# Mutating a nanobody against a nucleotidyltransferase domain-containing protein

The target is a nucleotidyltransferase domain-containing protein from Pseudomonadota.

Target sequence: MHVYAFGSLCRGEMSKYSDIDLLALVNDKDDRFDSDIYSIYSYERLDELWKEGNPFAWHLFLESKLIYSDDRSDYLRGMGCPAIYRNYKDDFYKFSSLLYTSFEELVNGTKSYVFEMSNIFLAIRNLSICFSLAFLSDPVFSRGAALMIGNKSISIPMDVYSILEKARIMSTRGIGEHISQNEVQEVIKTSKIIHEWVISMESVNE

Starting nanobody, numbered sequentially rather than by an antibody scheme: QVQLVESGGGLVQPGRSLRLSCAASGYISSKSVLAWYRQAPGKQRELVASIFPKGLALYADSVKGRFTISRDNGKNTVYLQMNSLKPEDTAVYYCNVVVRGYWGQGTQVTVSS

The predicted pose of the binder on its target:
Amino acid sequence: MHVYAFGSLCRGEMSKYSDIDLLALVNDKDDRFDSDIYSIYSYERLDELWKEGNPFAWHLFLESKLIYSDDRSDYLRGMGCPAIYRNYKDDFYKFSSLLYTSFEELVNGTKSYVFEMSNIFLAIRNLSICFSLAFLSDPVFSRGAALMIGNKSISIPMDVYSILEKARIMSTRGIGEHISQNEVQEVIKTSKIIHEWVISMESVNE
Amino acid sequence: QVQLVESGGGLVQPGRSLRLSCAASGYISSKSVLAWYRQAPGKQRELVASIFPKGLALYADSVKGRFTISRDNGKNTVYLQMNSLKPEDTAVYYCNVVVRGYWGQGTQVTVSS
Repeated sequence: MHVYAFGSLCRGEMSKYSDIDLLALVNDKDDRFDSDIYSIYSYERLDELWKEGNPFAWHLFLESKLIYSDDRSDYLRGMGCPAIYRNYKDDFYKFSSLLYTSFEELVNGTKSYVFEMSNIFLAIRNLSICFSLAFLSDPVFSRGAALMIGNKSISIPMDVYSILEKARIMSTRGIGEHISQNEVQEVIKTSKIIHEWVISMESVNE
Repeated sequence: QVQLVESGGGLVQPGRSLRLSCAASGYISSKSVLAWYRQAPGKQRELVASIFPKGLALYADSVKGRFTISRDNGKNTVYLQMNSLKPEDTAVYYCNVVVRGYWGQGTQVTVSS
């Protein structure tokens, strides 16, 4: 088996709410690895991601470090560069659909507002990652990706961005501070900005 | 393959109303956001209104309060009710499946005395 660190740890970007992004490569189910802590993949599945040019493969290729291996080999380094990322249109559709579904639920007064806000953040981040990988020379994979893609950066207020990020941390880690109804309303007020941002990301006409 | 066909455009006097319709053929996900755009001569195409699957509607500031977007998911149809029309509303109006990039051929709206 192989274990890698990736993402913020490899960038030297640690905060109070930072997670340690860990990858475990295993042949079969391995009870040593808690799926709440590790991203657990088979070697076969990871090989598929490399062949697809998947954004996660590119994230690992650019921003990972070997922690441990049974045979002292570096499996990710041995695979070389992932294939060219070609799936932008499908990934854009997937994440924008999630964004729109979750935003409409939030506006309609869902009781699960932390869950929907978490999905909004996930979608915004992944739309930005996919855009950067498809069209920018330096892809961006951080939680701040939507702020770091040049003239396509999202223009929502920073306090709204922080509310969405807080909801994501609460939903995925079970940590963080309560999200108030005032904060939910601040997010809802940005519906038009977010919608126009998605449209600007869709119509990269070239 | 999806085809979008706009209808209901025409020549009207300022202050009058028109209702645009856009019928879709083929498969459109019930989760799709549908939109109306317009393009005036020599201008960039601009978003007018969008409608989400459960009825959330978003409008450009220039049409807010005057235009109403609606959808009938059973008929695969989106509508734009345009009230209090102004000369600056003169454009070709297009419907669109947001994200998928399906566009109709457009319908001309001309507001002139």

All structures and binding outcomes here are computed predictions, with nothing measured at the bench.

## Design 1: V98K

Val98, in the binder's CDR3, rests against target Tyr100. When V98K is introduced into the starting sequence, our first parent, predicted binding declines sharply. No reliable complex emerges, probably because lysine brings a long, charged side chain to a spot where a compact hydrophobic one meets an aromatic ring.

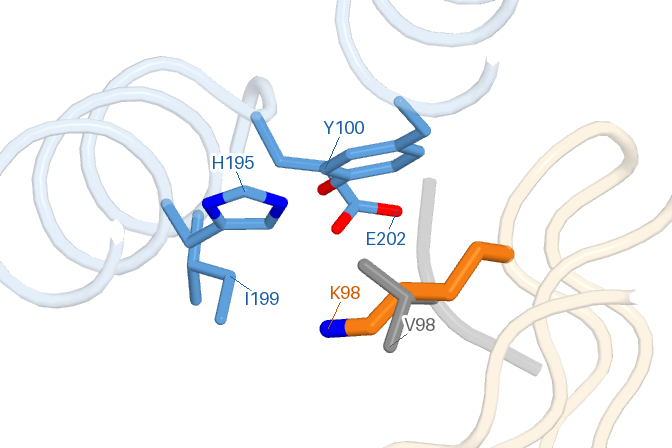
V98K beside target Tyr100, His195, Ile199 and Glu202, with the old side chain in gray, the new one in orange and target residues in blue. Here and below, any dashes link polar atoms that lie close in one sampled model; the text counts only contacts that most of the models share.

## Design 2: G55L and V99T

The backbone of binder Gly55, in CDR2, hydrogen-bonds to target Glu104. Val99, in CDR3, contacts target Phe92 and Tyr93, and its backbone bonds to target Glu202. This variant is one to drop, with far worse predicted binding. Its placement is uncertain. Leucine may distort a turn that relies on glycine's flexibility, though threonine could also contribute.

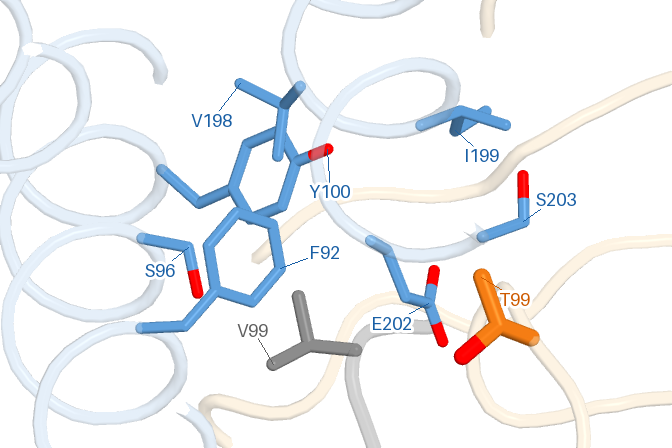
V99T overlaid on the parent's pose, near target Phe92, Ser96, Tyr100 and Glu202.

## Design 3: L56D and R100D

Binder Leu56, in CDR2, lies against target Glu104 and Val107 and makes a backbone hydrogen bond to that glutamate. Binder Arg100, in CDR3, leans on target Tyr93. For this variant, we'd expect much weaker binding than the parent sequence's. There is no dependable pose to inspect, but the added aspartates could be repelled by an already acidic surface.

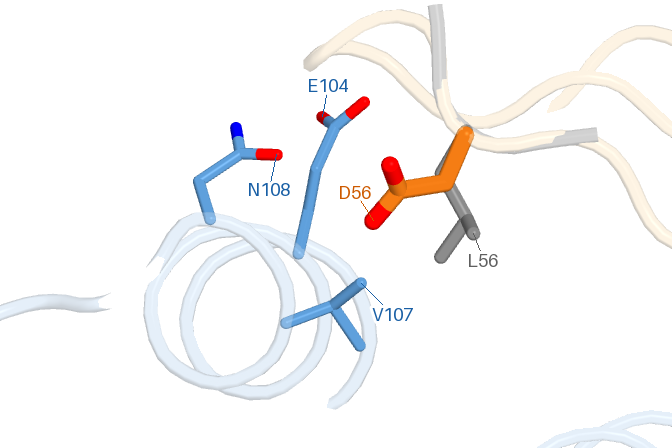
L56D overlaid on the parent's pose, with target Glu104, Val107 and Asn108.

## Design 4: F52Y and Y59R

In the binder's CDR2, Phe52 sits against target Tyr100 and Glu104, while the Tyr59 backbone bonds to target Lys192. The variant is predicted to bind far less avidly than the parent sequence. The model leaves its contacts unresolved. The new hydroxyl may lack room, or arginine may be unwelcome near the target's positively charged lysine.

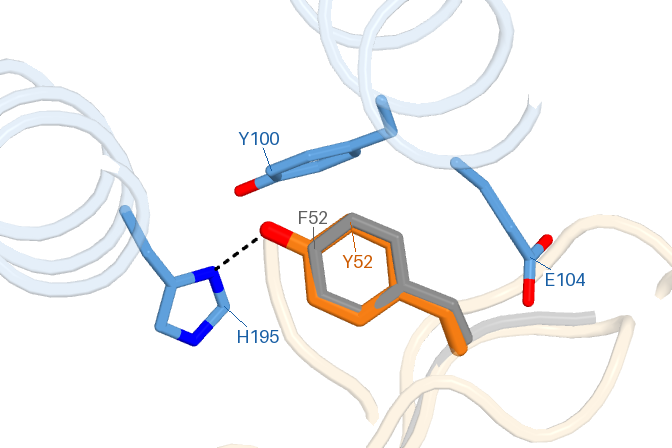
F52Y with target Tyr100, Glu104 and His195.

## Design 5: G55V and V99A

These mutations replace binder Gly55, bonded to target Glu104, and binder Val99, which meets target Phe92, Tyr93 and Glu202. Carrying both, the binder is predicted to attach much less firmly. It finds no convincing position. Branched valine could strain the CDR2 turn, while alanine offers the aromatic rings less surface.

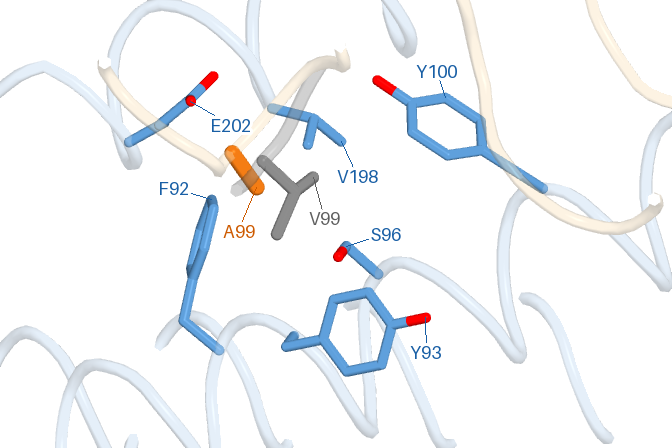
V99A superimposed on the parent's pose, near target Phe92, Tyr93 and Glu202.

## Design 6: F52H

Here binder Phe52, the neighbor of target Tyr100 and Glu104, changes alone. Modelled binding after F52H deteriorates severely. With no trustworthy complex, the reason is an inference: a smaller, more polar ring probably cannot reproduce phenylalanine's hydrophobic packing.

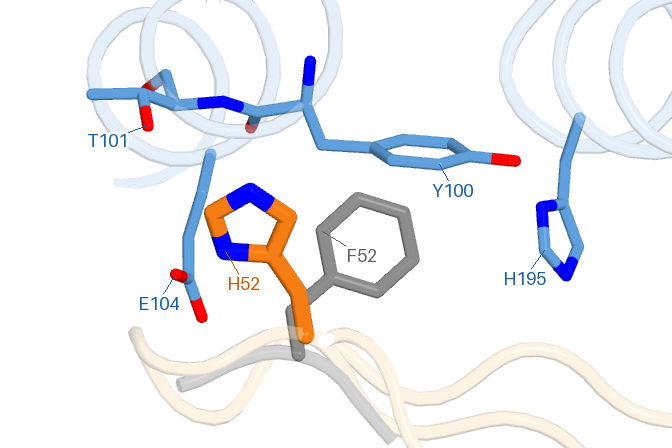
F52H overlaid on the parent's pose, with target Tyr100, Thr101, Glu104 and His195.

## Design 7: G55P and L58K

Binder Gly55 bonds to target Glu104, and Leu58, further along CDR2, contacts target Ser191 and His195. When both mutations enter the parent sequence, predicted binding falls steeply. The docking is unreliable, and either change could be responsible. Proline restricts the backbone and has no amide hydrogen to donate, while lysine would bring positive charge near target Lys192.

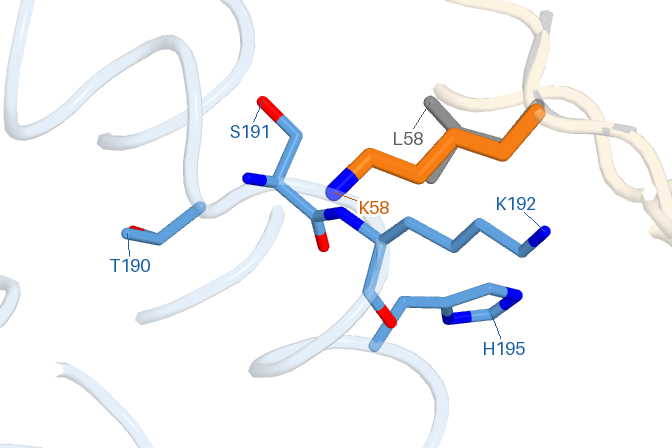
L58K placed on the parent's pose, beside target Ser191, Lys192 and His195.

## Design 8: Y59N

Binder Tyr59 reaches target Lys192 through a backbone hydrogen bond. The Y59N variant is a drop, predicted to bind worse. Asn59 only grazes that lysine. Since asparagine has the same backbone groups, the effect is probably indirect, with the tyrosine ring perhaps supporting this stretch of the nanobody.

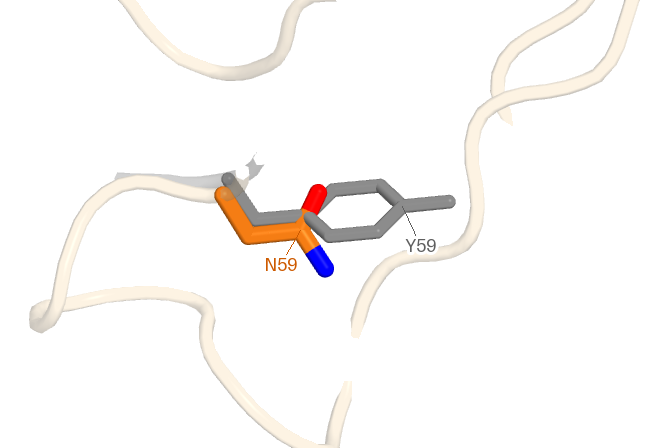
Y59N, with no target residue near enough to be drawn.

## Design 9: L58D and V98L

Binder Leu58 touches target Ser191 and His195, and binder Val98 touches target Tyr100. For this pair, we'd expect binding to be far weaker than the parent sequence's. No clear binding mode appears. Aspartate may be costly to bury, and the larger leucine may crowd the valine's site, but the two effects cannot be separated.

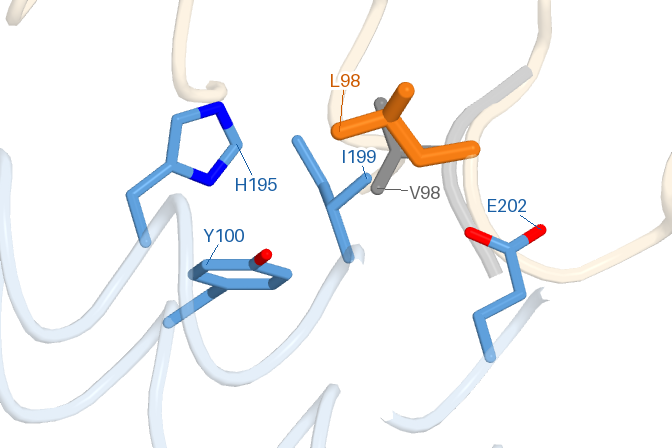
V98L overlaid on the parent's pose, near target Tyr100, His195 and Ile199.

## Design 10: K31S

Lys31, in the binder's CDR1, has no consistent contact with the target. The K31S variant is predicted to bind more avidly than the parent sequence, and it becomes the new parent. Ser31 just brushes target Tyr93, while binder Val98 gains contact with target His195. So light a touch hardly explains the gain. Removing a long, charged side chain may let the neighboring loops settle closer.

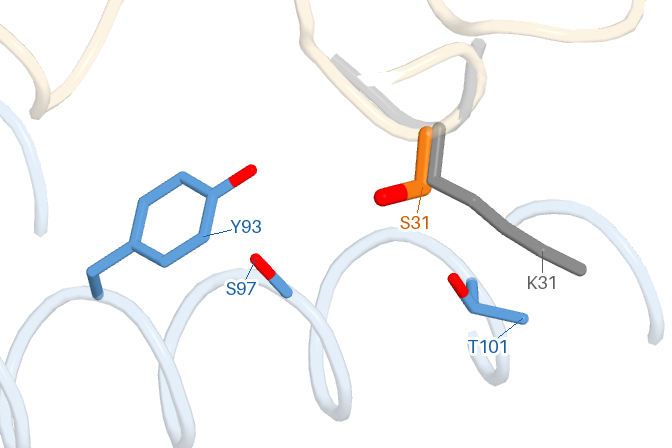
K31S with target Tyr93, Ser97 and Thr101.

## Design 11: G55R and R100M

In the parent sequence, now carrying K31S, Gly55 bonds to target Glu104 and Arg100 rests on target Tyr93. With G55R and R100M, the binder is expected to attach far less firmly. Its orientation is unresolved. Arginine near a glutamate looks attractive, but losing glycine's backbone freedom, or the charge at binder position 100, may outweigh any benefit.

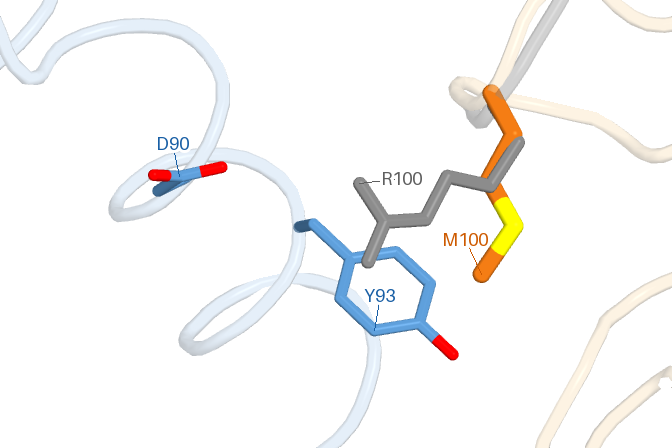
R100M superimposed on the parent's pose, with target Asp90 and Tyr93.

## Design 12: S50Q and V98H

Binder Ser50, in CDR2, nestles against target His195 and hydrogen-bonds to it. Binder Val98 contacts that histidine and target Tyr100. Computed binding after these mutations deteriorates greatly. No credible complex forms, possibly because both replacements are bulkier and overfill the space around the target histidine.

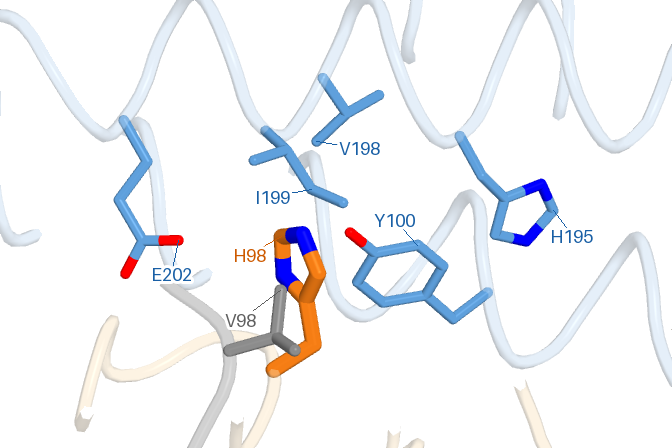
V98H among target Tyr100, His195, Val198, Ile199 and Glu202.

## Design 13: S50I and P53Y

Binder Ser50 bonds to target His195, whereas Pro53, also in CDR2, only skims target Glu104. When S50I and P53Y go into the parent sequence, predicted binding declines sharply. The new contacts cannot be read reliably. Isoleucine lacks serine's hydrogen-bonding hydroxyl, and replacing proline could reshape the loop.

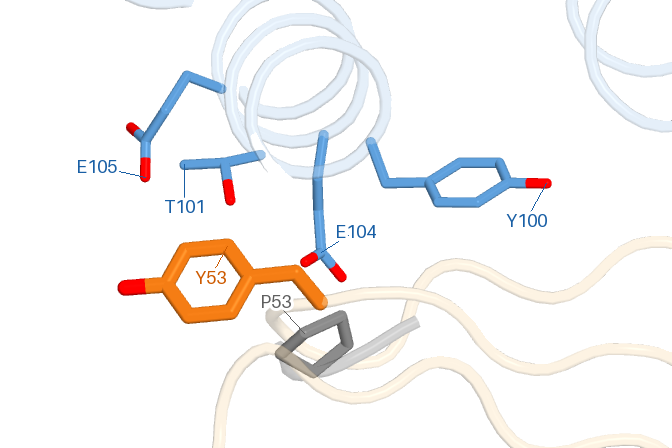
P53Y overlaid on the parent's pose, near target Tyr100, Thr101, Glu104 and Glu105.

## Design 14: S29T and G55P

Binder Ser29, in CDR1, lightly touches target Tyr93, and binder Gly55 bonds to target Glu104. Drop this variant, since it is predicted to bind much worse. It has no settled pose. Proline is the likelier culprit, as every design replacing Gly55 fares badly, although each also carries a second mutation.

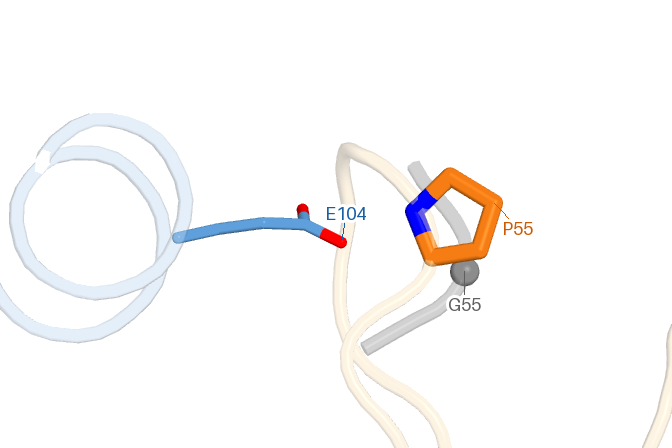
G55P placed on the parent's pose, beside target Glu104.

## Design 15: L56F and V99L

Binder Leu56 covers target Glu104 and Val107. Binder Val99 lies against target Phe92 and Tyr93, with a backbone bond to target Glu202. For this variant, we'd expect stronger binding than the parent sequence's, so both mutations carry forward.

Phe56 keeps the earlier contacts, including the backbone bond to target Glu104, and extends to target Ser191. Leu99 loses the Glu202 bond but adds target Ser96 and Tyr100, and binder Leu58 now meets target Lys192. The larger hydrophobic side chains probably fill the interface better, though neither can claim the gain alone.

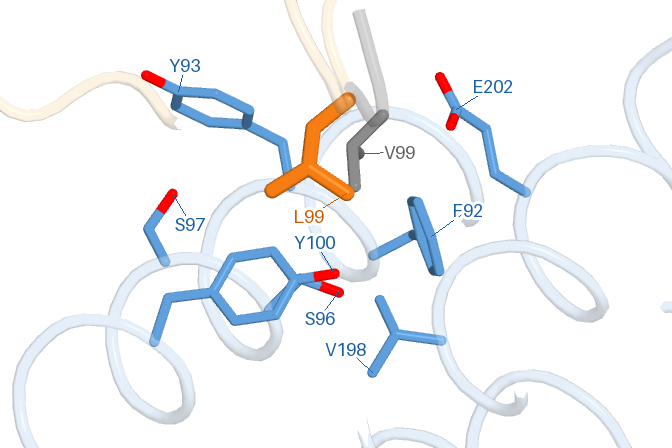
V99L with target Phe92, Tyr93, Ser96, Tyr100 and Glu202.

## Design 16: L99V and R100S

Binder Leu99 spans target Phe92, Tyr93, Ser96 and Tyr100, and binder Arg100 also contacts Tyr93. The variant is expected to bind less avidly than the parent sequence, which stays in place. Val99 falls short of target Tyr100, while Ser100 gives up target Tyr93 for glancing contact with target Lys89 and Glu202. Shortening both side chains plausibly loosens CDR3's hold on this helix.

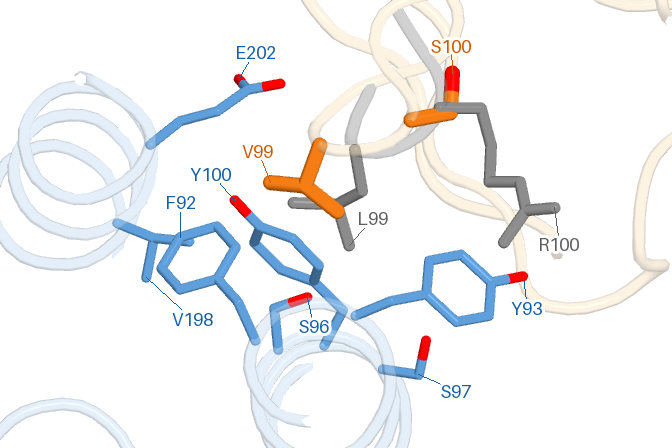
The L99V and R100S variant near target Phe92, Tyr93, Ser96 and Tyr100.

## Design 17: L58I and L99Q

Binder Leu58 contacts target Ser191, Lys192 and His195, and binder Leu99 contacts target Phe92, Tyr93, Ser96 and Tyr100. Carrying L58I and L99Q, the binder is predicted to attach more firmly, and both mutations are kept.

Ile58 retains leucine's partners, and Gln99 loses only target Phe92. Elsewhere, binder Ser29 gains a hydrogen bond to target Tyr93, while binder Tyr59 loses its backbone bond to target Lys192. Glutamine may preserve leucine's reach while suiting the nearby hydroxyl groups, but these contact changes do not clearly explain the gain or assign it to either mutation.

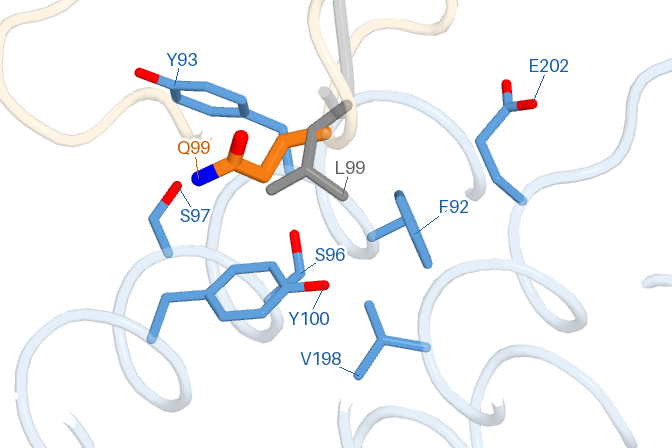
L99Q with target Phe92, Tyr93, Ser96 and Tyr100.

## The resulting sequence

Design 17 is the best overall, with far better predicted binding than the starting nanobody. Its net mutations are K31S, L56F, L58I and V99Q.

Final sequence: QVQLVESGGGLVQPGRSLRLSCAASGYISSSSVLAWYRQAPGKQRELVASIFPKGFAIYADSVKGRFTISRDNGKNTVYLQMNSLKPEDTAVYYCNVVQRGYWGQGTQVTVSS

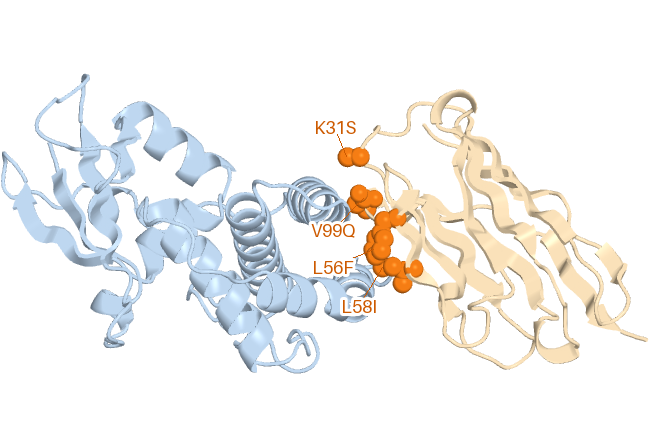
The whole final complex, with the target in pale blue, the binder in pale orange and side chains that differ from the start as orange spheres.

## What this target wants from a binder

The predictions favor a CDR2 that fits closely around target Glu104 and His195. On the binder, that means a small hydrogen-bonding serine at 50, phenylalanine at 52, glycine at 55, and hydrophobic side chains at 56 and 58, with phenylalanine and isoleucine in the best design.

Along the target helix bearing Tyr93, Ser96 and Tyr100, they favor compact valine at binder position 98, the reach of leucine or glutamine at 99, and arginine at 100, which forms a salt bridge with target Asp90 in the final model. In CDR1, serine is preferred to lysine at 31, and Ser29 supplies a hydrogen bond.

Other modelled contacts go untested. Binder Lys54 and Asp61 form salt bridges with target Glu105 and Lys192, respectively, while binder Val33 and Leu47 rest on target Tyr100 and Ile199.

The clearest things to avoid are V98K, F52H and, less severely, Y59N, each predicted to weaken binding by itself. On the weaker evidence of paired mutations, the predictions also disfavor replacing binder Gly55 or Arg100, enlarging Ser50, and putting a charge at 56 or 58.